Q: A cysteine lies among phenylalanines and lysines on the helices of the site in question, on a DUF3990 domain-containing protein from Lactobacillaceae.

The target sequence is: MLWKKKQEGKNHDCIVELYHCNYESRVESFFKHKELRISHHKDDSEWGGTGMYFWDNEGNAEYWKKQKDGKADIFRCYVKFDARNDLLNLTDLNVEKRLDQFIRLASKEPKLQYLKKASIGDKIDFFCEKCNVKLVKFFGK

The starting binder, a nanobody, is: DVQLVESGGGLVQPGGSLRLSCAASESLARLPTIAWYRQGPGEQRELVAVIERSGDQYYADSVKGRFTISRDNAKNMVYLLMSNLRPEDTAVYYCNRNFFGPWGQGTQVTVSS

Predicted complex (target, then binder):
């Protein structure tokens, strides 16, 4: 499973142990500034959009580390969230249908017609902005 | 945290009007987006209307021009004004934050020909 954190929420009734794989300088910047590193690569738009990415297991994080030639480190993180208000769980087909319904309605507006051809990551980003989603859970590749 | 309770449903004749209410347990001004859904007999729940914090509104084609969603942040209320009602508008109507979460009881709207 992949988890993507968009922003910090106010209420936290859940905690999850996640694994972030990145270069140490980027992780240090996050802790020093309390700012999410926003990814802008095209590959991110094919995954889950912009945000800080976490694996829910060490094995997938270790695989990802190998793809970076072992230069990145794995950081064990405890992410706190409000399960009722902050989480978009796209591993649930009913939640995925609600995303699709919202995008379909929004895309009928002239200024938002680009959503019809947008990547899944861009659609997720639009939904998260409009619905103030803090955390996204989805299937990884 | 935020609970949304639907009310205002009832029996109405075709061509009639009805206003549904969605009461929020917390300040609505801080909520991003509220939506109305409906579920007719034997049907899946479908998204009917959405209102953003900005006031931007989106509607399903089946209700566009007949239904109006609005929000009153001072009263912590979201409304769905339904006009020119048709028998196919018969459903249980739900308001929800546009996340997947627990559904409320809903409010029944019946349009009897």
């Amino acid at each position: 499973m992949l988890w993507k954190k968009k922003q910090e929420g106010k209420n936290h009734d859940c905690i999850v142990e996640l694994y972030h794989c990145n270069y140490e300088s980027r992780v240090e910047s996050f802790f020093k500034h309390k700012e999410l590193r926003i990814s802008h690569h095209k590959d991110d738009s094919e995954w889950g959009g912009t945000g800080m990415y976490f694996w829910d297991n060490e094995g997938n994080a270790e695989y990802w580390k190998k793809q970076k030639d072992g230069k990145a480190d794995i950081f064990r993180c405890y992410v706190k969230f409000d399960a009722r208000n902050d989480l978009l769980n796209l591993t649930d087909l009913n939640v995925e249908k609600r995303l699709d319904q919202f995008i379909r309605l929004a895309s009928k507006e002239p200024k938002l017609q680009y959503l019809k051809k947008a990547s899944i990551g861009d659609k997720i980003d639009f939904f998260c902005e409009k619905c103030n989603v803090k955390l996204v859970k989805f299937f990884g590749k | 945290d935020v609970q949304l309770v639907e009310s205002g449903g009832g029996l109405v004749q075709p061509g009639g009007s009805l206003r549904l209410s969605c009461a929020a347990s917390e300040s609505l001004a801080r909520l991003p987006t509220i939506a109305w859904y409906r579920q007719g007999p034997g049907e899946q729940r479908e998204l009917v209307a959405v209102i953003e914090r900005s006031g931007d509104q989106y509607y399903a084609d089946s209700v566009k021009g007949r239904f109006t969603i609005s929000r009153d942040n001072a009263k912590n209320m979201v409304y769905l004004l339904m006009s020119n009602l048709r028998p196919e508008d018969t459903a249980v109507y739900y308001c929800n934050r546009n996340f997947f979460g627990p559904w409320g009881q809903g409010t029944q709207v019946t349009v009897s020909s």

How should I read the results?

A: All structures and outcomes here are computed predictions, untested by experiment. Numbering runs sequentially along each chain, with no antibody scheme. Each mutant is built on and compared with the baseline, the best design so far.

Q: Take tyrosine in place of the binder's Asp56 (CDR2), with methionine in place of Phe99 (CDR3). Asp56 grazes target Lys111, while Phe99 rests on target Phe127 and Cys131 and hydrogen-bonds through its backbone to target Arg98. Characterise the predicted effect on binding.

A: Favourable: predicted binding improves, and both replacements enter the baseline. Tyr56 lies against target Glu109 and hydrogen-bonds to it. Met99 keeps the Phe127 and Cys131 contacts and adds target Phe102. The backbone bond to Arg98 passes to the binder's Phe100, which also reaches target Val133. A flexible methionine may fit well between the aromatic rings, but neither replacement can be credited alone.

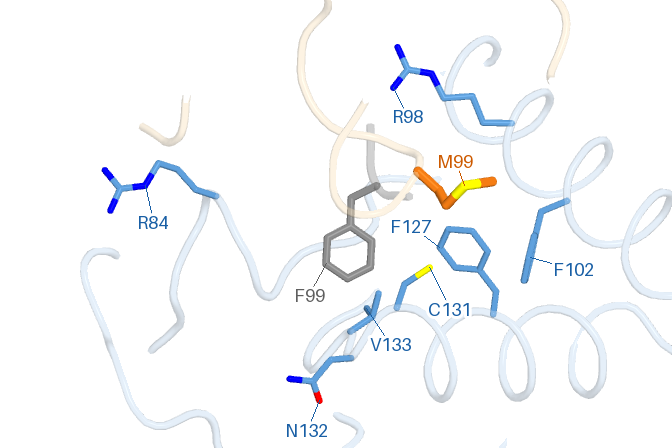
Methionine in place of Phe99, with the old side chain gray, the new one orange and target residues, including Phe102, Phe127 and Cys131, blue. In every panel, a dashed line is a polar contact in that particular model; the text goes by what most predictions agree on, which may be fewer bonds.

Q: The binder's Tyr58, in CDR2, lies against target Phe102, Leu105, Ala106 and Glu109. Say whether phenylalanine in its place raises predicted binding.

A: It doesn't; it lowers it sharply, and no reliable bound arrangement emerges. Only the hydroxyl is removed, which suggests that it matters, though it has no modelled hydrogen bond to the target to explain why.

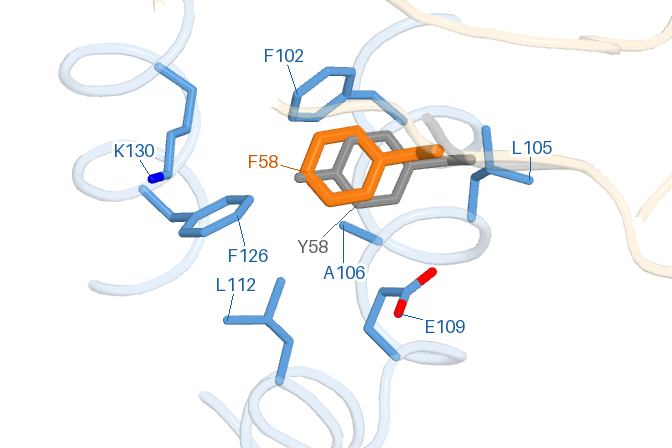
Phenylalanine in place of Tyr58, near target Phe102, Leu105, Ala106 and Glu109.

Q: With leucine in place of Tyr58, against that same helical patch, is the mutant predicted to bind less well than the baseline?

A: Yes, far less well, and its position on the target is uncertain. Leucine is hydrophobic but shorter than tyrosine, so a greasy side chain alone seems insufficient here.

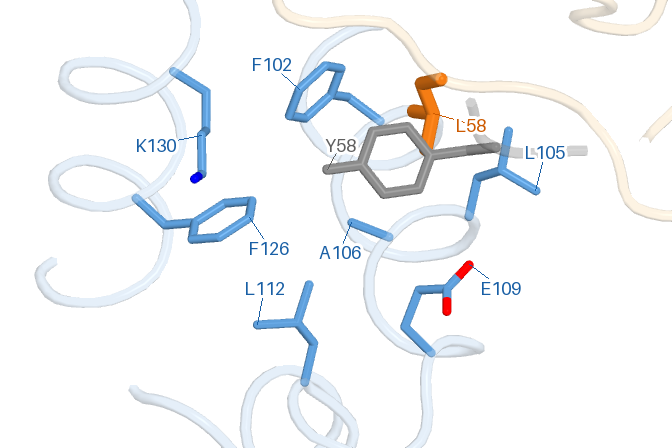
Leucine in place of Tyr58, near target Phe102, Leu105 and Ala106.

Q: How does modelled binding shift, if at all, with methionine in place of Tyr58 and its reach from target Phe102 to Glu109?

A: It shifts downward. Met58 keeps target Phe102, Leu105 and Ala106 but misses Glu109. The binder's CDR3 adjusts too: Arg97, Asn98 and Met99 gain contacts, while Met99 leaves target Cys131 and Phe100 loses its backbone bond to target Arg98. Methionine probably imitates tyrosine's fit only in part.

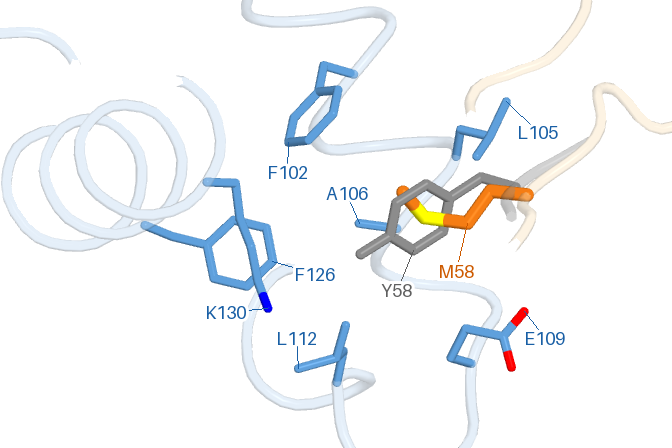
Methionine in place of Tyr58, near target Phe102, Leu105, Ala106 and Glu109.

Q: The binder's Tyr56 touches and hydrogen-bonds to target Glu109. How is methionine in its place expected to fare?

A: About equally, and Tyr56 stays. Met56 gives up the hydrogen bond but lies along target Glu109 and Lys111. The bond therefore looks dispensable, perhaps because contact with the carbon stems of these charged side chains serves as well.

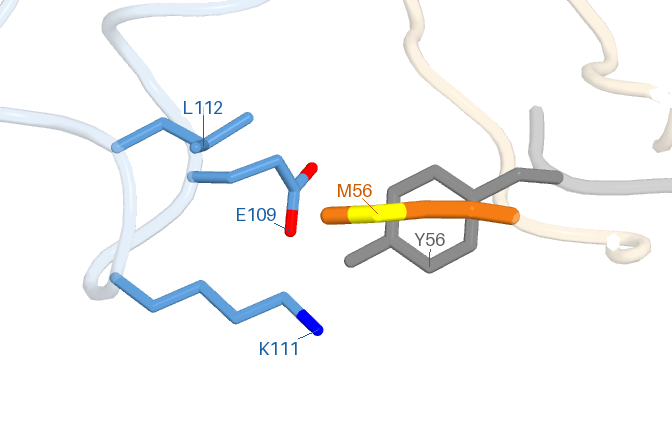
Methionine in place of Tyr56, beside target Glu109 and Lys111.

Q: Pair phenylalanine in place of the binder's Tyr58 with leucine in place of Phe100. Tyr58 covers the helical patch; Phe100 meets target Leu87, Leu88, Phe127 and Val133, with a backbone bond to target Arg98. Does the pair help or hurt in the prediction?

A: It hurts badly, leaving no dependable model of the complex. Phe58 does that unaided, so this mutant says little about leucine at 100.

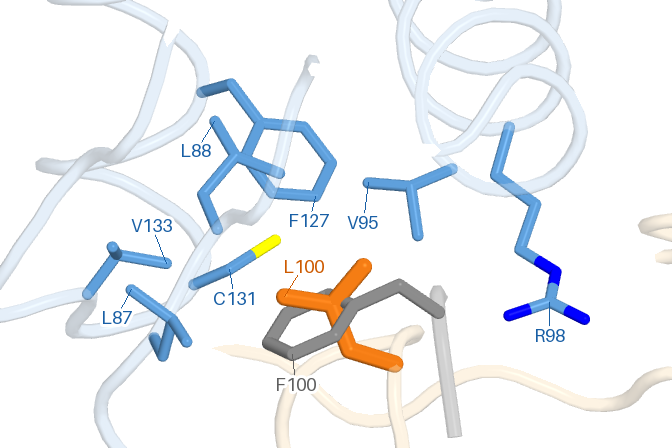
Leucine in place of Phe100, near target Leu87, Leu88, Phe127 and Val133.

Q: The binder's Thr33, in CDR1, touches target Cys131 and hydrogen-bonds to the backbone of target Lys130. Characterise the computed effect of aspartate in its place, together with valine in place of Phe100 in its hydrophobic pocket.

A: Strongly unfavourable: computed binding suffers greatly, and the binder finds no convincing placement. Aspartate may put charge where a neutral hydroxyl fits, and valine may underfill the pocket. Either or both could be responsible.

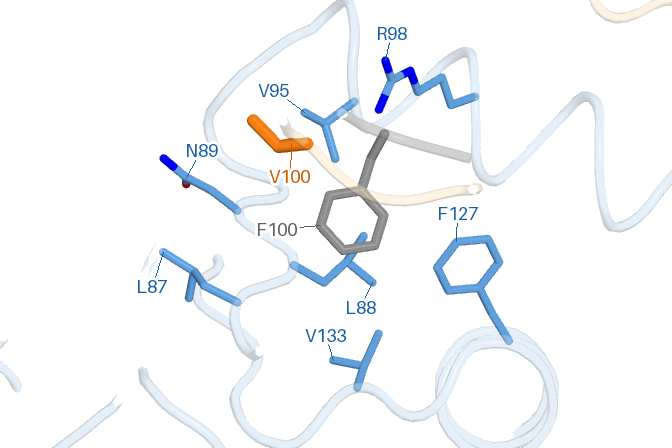
Valine in place of Phe100, near target Leu87, Leu88, Phe127 and Val133.

Q: The binder's Met99 nestles against target Phe102, Phe127 and Cys131. Say whether arginine in its place raises predicted binding.

A: It doesn't; it lowers it drastically, with no trustworthy docking. Both phenylalanine and methionine are accommodated here, so the likely trouble is burying a charge among nonpolar groups, close to the target's own Arg98.

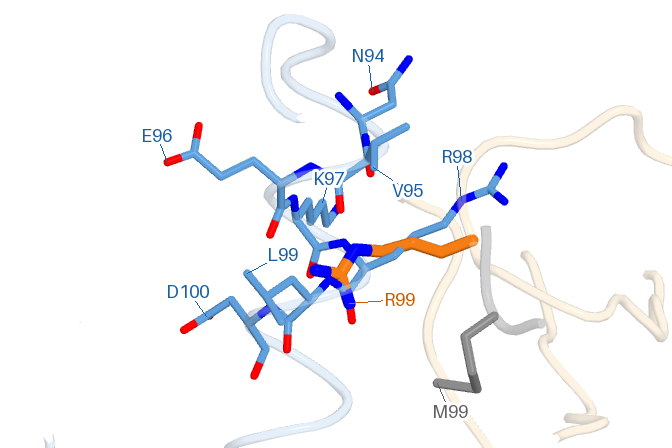
Arginine in place of Met99, laid onto the earlier design's pose, with target Lys97, Arg98 and Leu99.

Q: The binder's Glu52, in CDR2, forms a salt bridge with target Lys130. With lysine in its place, plus glutamate in place of Tyr58 on the helical patch, is the mutant expected to bind less well?

A: Yes, far less well, and the complex is unresolved. Lys52 would face a like charge, while Glu58 would bring an acid to a largely nonpolar surface beside target Glu109. Both are plausible causes, and this mutant cannot separate them.

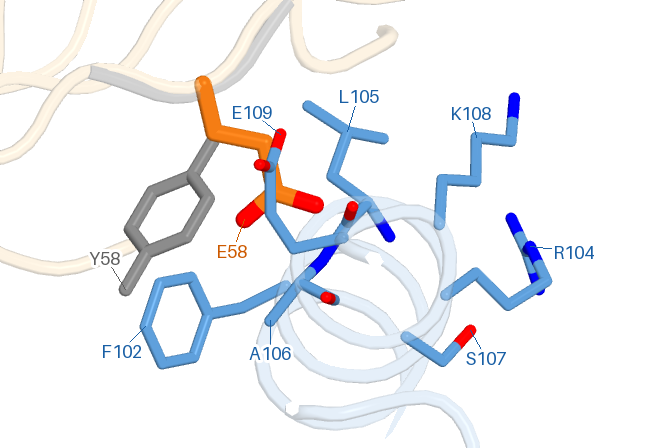
Glutamate in place of Tyr58, laid onto the earlier design's pose, with target Phe102, Leu105 and Glu109.

Q: How does predicted binding shift with tryptophan in place of the binder's Tyr58, which touches target Phe102, Leu105, Ala106 and Glu109?

A: It shifts downward. Trp58 keeps those partners and adds target Leu112 and Phe126, yet the binder's Met99 loses target Cys131 and Phe100 loses its backbone bond to target Arg98. Methionine at 58 brings the same losses, so a changed fit here may unsettle CDR3. Touching more of the target at one position need not improve the whole interface.

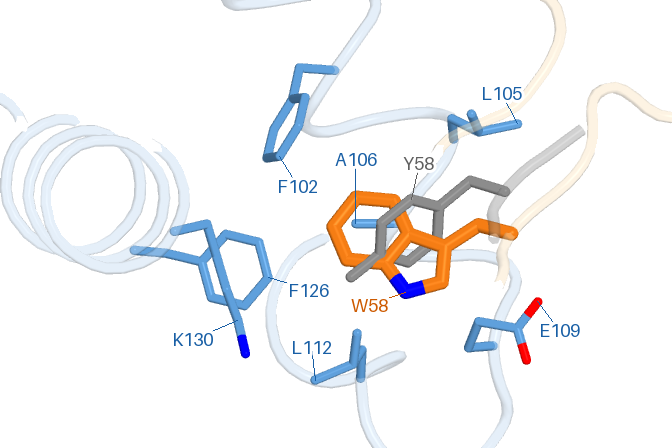
Tryptophan in place of Tyr58, near target Phe102, Glu109, Leu112 and Phe126.

Q: How does arginine in place of the binder's Glu52, the salt-bridge partner of target Lys130, fare in the prediction?

A: It fares far worse, with no credible binding mode. This time the charge reversal stands alone. Trading attraction to Lys130 for repulsion is the likely cause, and fits the mutant carrying Lys52 as well.

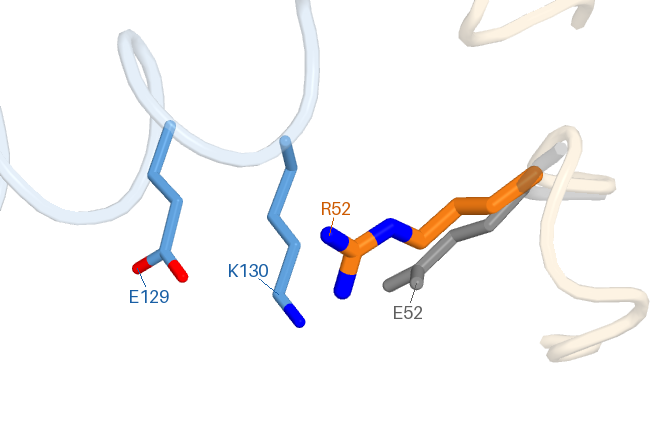
Arginine in place of Glu52, laid onto the earlier design's pose, with target Glu129 and Lys130.

Q: The binder's Thr33 sits by target Cys131, bonded to the Lys130 backbone. Is tryptophan in its place predicted to help or hurt?

A: It hurts severely, and no clear placement survives. Threonine's short hydroxyl-bearing side chain approaches the target's main chain closely, and a bulky indole probably cannot reproduce that fit.

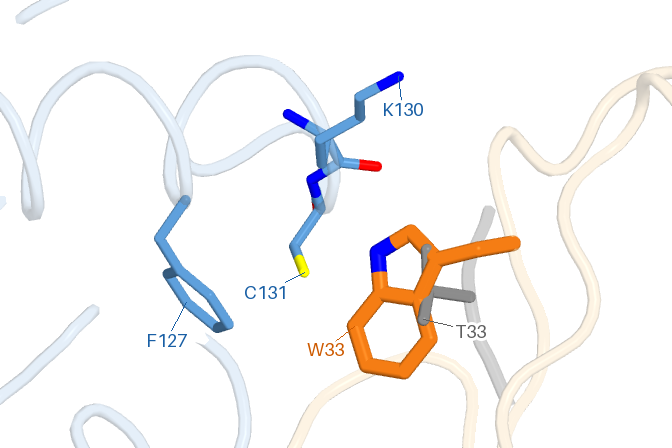
Tryptophan in place of Thr33, near target Phe127, Lys130 and Cys131.

Q: The binder's Arg53, in CDR2, only brushes target Asn132. Characterise the predicted effect of valine in its place.

A: Favourable: predicted binding improves, and Val53 joins the baseline. It has no lasting contact with the target, so contacts do not explain the gain. Removing a positive charge near a lysine-rich surface might help, as might a change in the loop's preferred shape.

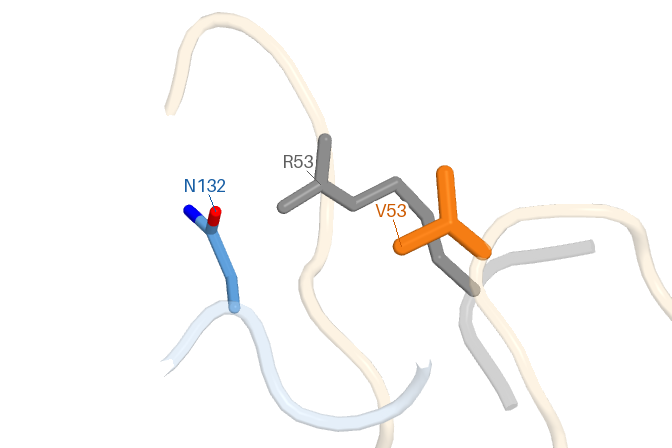
Valine in place of Arg53, with target Asn132.

Q: Take isoleucine in place of the binder's Tyr56, which bonds to target Glu109, and alanine in place of Tyr59, which skims target Leu105. Say whether they raise modelled binding.

A: They don't; they lower it. Ile56 makes no consistent target contact and Ala59 still only skims Leu105, although the binder's Asp1 gains a salt bridge with target Arg84. Isoleucine may lack the reach of tyrosine or methionine, but losing the ring at 59 could also matter.

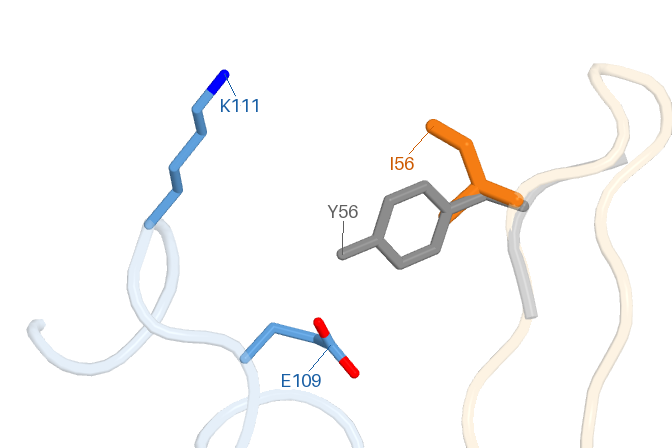
Isoleucine in place of Tyr56, with target Glu109 and Lys111.

Q: In the binder's CDR3, Asn96 and the backbone of Gly101 both hydrogen-bond to target Arg98. With phenylalanine in place of Asn96 and arginine in place of Gly101, is the mutant expected to bind less well?

A: Yes, less well. Phe96 leans on Arg98 and Arg101 scarcely reaches it, so both bonds disappear. The binder's Tyr58 also loses target Phe102, and Phe100 loses target Phe127, though Asp1 again pairs with target Arg84. The target arginine seems to prefer hydrogen-bond acceptors to bulk or like charge, but the replacements cannot be judged separately.

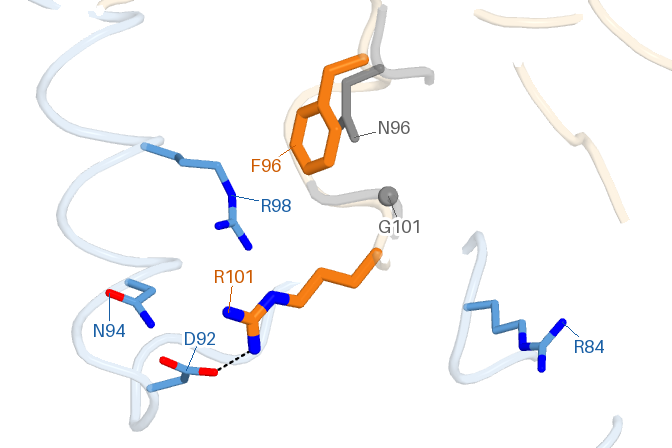
Phenylalanine in place of Asn96 and arginine in place of Gly101, with target Arg84, Asn94 and Arg98.

Q: The binder's Phe100 now touches target Asn85, Leu87, Leu88, Phe127, Cys131 and Val133. How does predicted binding shift with leucine alone in its place?

A: It shifts upward, and Leu100 is carried forward. Its contacts narrow to target Leu88 and Phe127, while the binder's Asp1 settles against target Arg84 in a salt bridge. That bridge also appears in mutants that fare worse, so it is an unlikely explanation by itself. Leucine may simply fit with less crowding. The earlier pairing with Phe58 evidently says little about its merit.

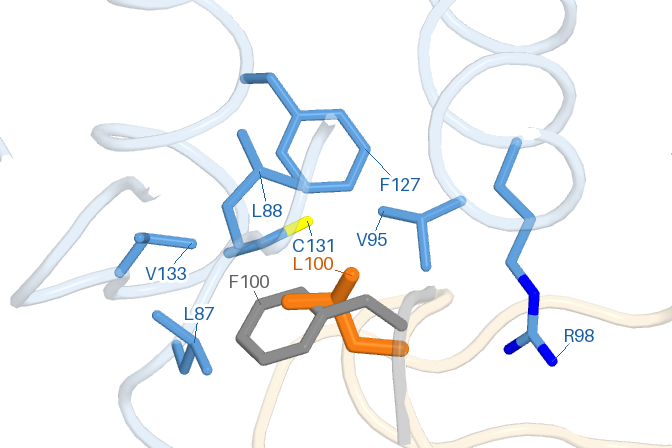
Leucine in place of Phe100, near target Leu88, Phe127 and Val133.

Q: The binder's Thr33 bonds to the target Lys130 backbone, and Tyr56 bonds to target Glu109 while also touching Lys111. How is a mutant with aspartate in place of Thr33 and phenylalanine in place of Tyr56 expected to fare?

A: Far worse, without a well-defined complex. Methionine at 56 manages without a hydroxyl, and both mutants carrying Asp33 do very poorly, so suspicion falls on aspartate. It never appears alone, however, so this remains an inference.

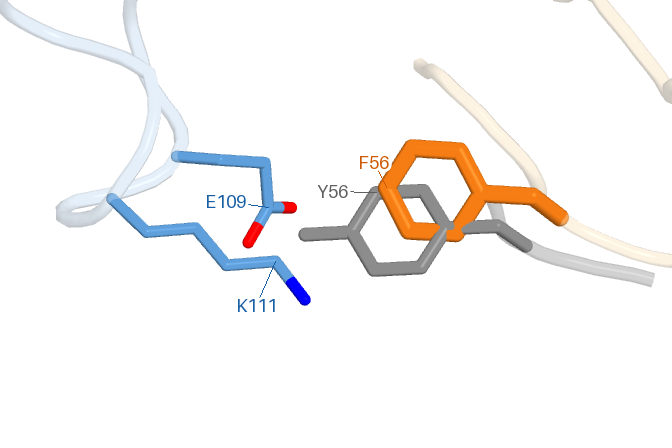
Phenylalanine in place of Tyr56, with target Glu109 and Lys111.

Q: The binder's Asn98, in CDR3, touches target Cys131 and hydrogen-bonds to its backbone. Does aspartate in its place help or hurt predicted binding?

A: It hurts greatly, and the binder's position becomes unreliable. The shapes are nearly identical, but asparagine's amide can donate a hydrogen bond, whereas charged aspartate cannot and would probably repel a backbone carbonyl.

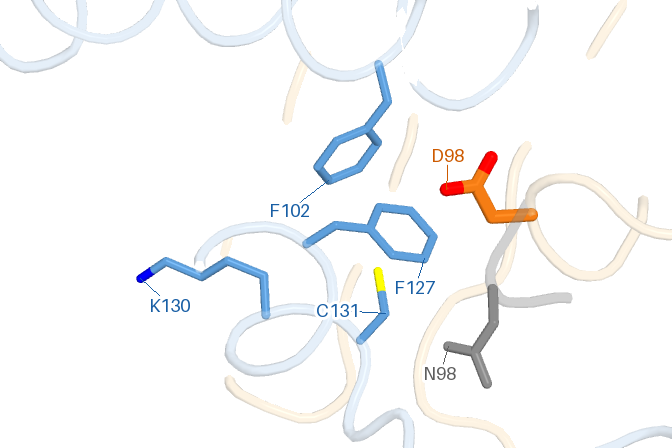
Aspartate in place of Asn98, near target Phe127, Lys130 and Cys131.

Q: Which design comes out best?

A: The one with valine in place of Arg53, tyrosine in place of Asp56, methionine in place of Phe99 and leucine in place of Phe100. It is predicted to bind far better than the start, with moderate confidence in the modelled interface.

Its sequence is: DVQLVESGGGLVQPGGSLRLSCAASESLARLPTIAWYRQGPGEQRELVAVIEVSGYQYYADSVKGRFTISRDNAKNMVYLLMSNLRPEDTAVYYCNRNMLGPWGQGTQVTVSS

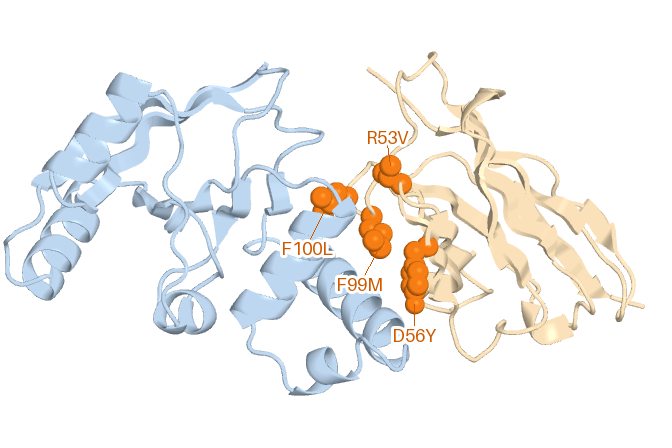
The whole final complex, with the target pale blue, the binder pale orange and side chains that differ from the start as orange spheres.

Q: What does this target want from a binder?

A: The predictions favor a fitted hydrophobic centre. Tyrosine at binder position 58 covers target Phe102, Leu105 and Ala106 and outperforms every alternative tried. Methionine at 99 and leucine at 100 supply flexible, nonpolar contact with target Phe102, Phe127 and Leu88. At the edge, position 56 suits a long side chain, tyrosine or methionine, reaching target Glu109, and valine is preferred to arginine at 53.

Around that centre, they favor the binder's neutral Thr33 and Asn98 bonding to the target backbone at Lys130 and Cys131, acidic Glu52 facing target Lys130, and CDR3 backbone bonds to target Arg98. The binder's framework adds Leu47 against the helix and Asp61 paired with target Lys108, though neither is varied here.

The changes to avoid are positive charge at 52 or 99, bulk at 33, aspartate at 98 and probably at 33, and even a near match for tyrosine at 58.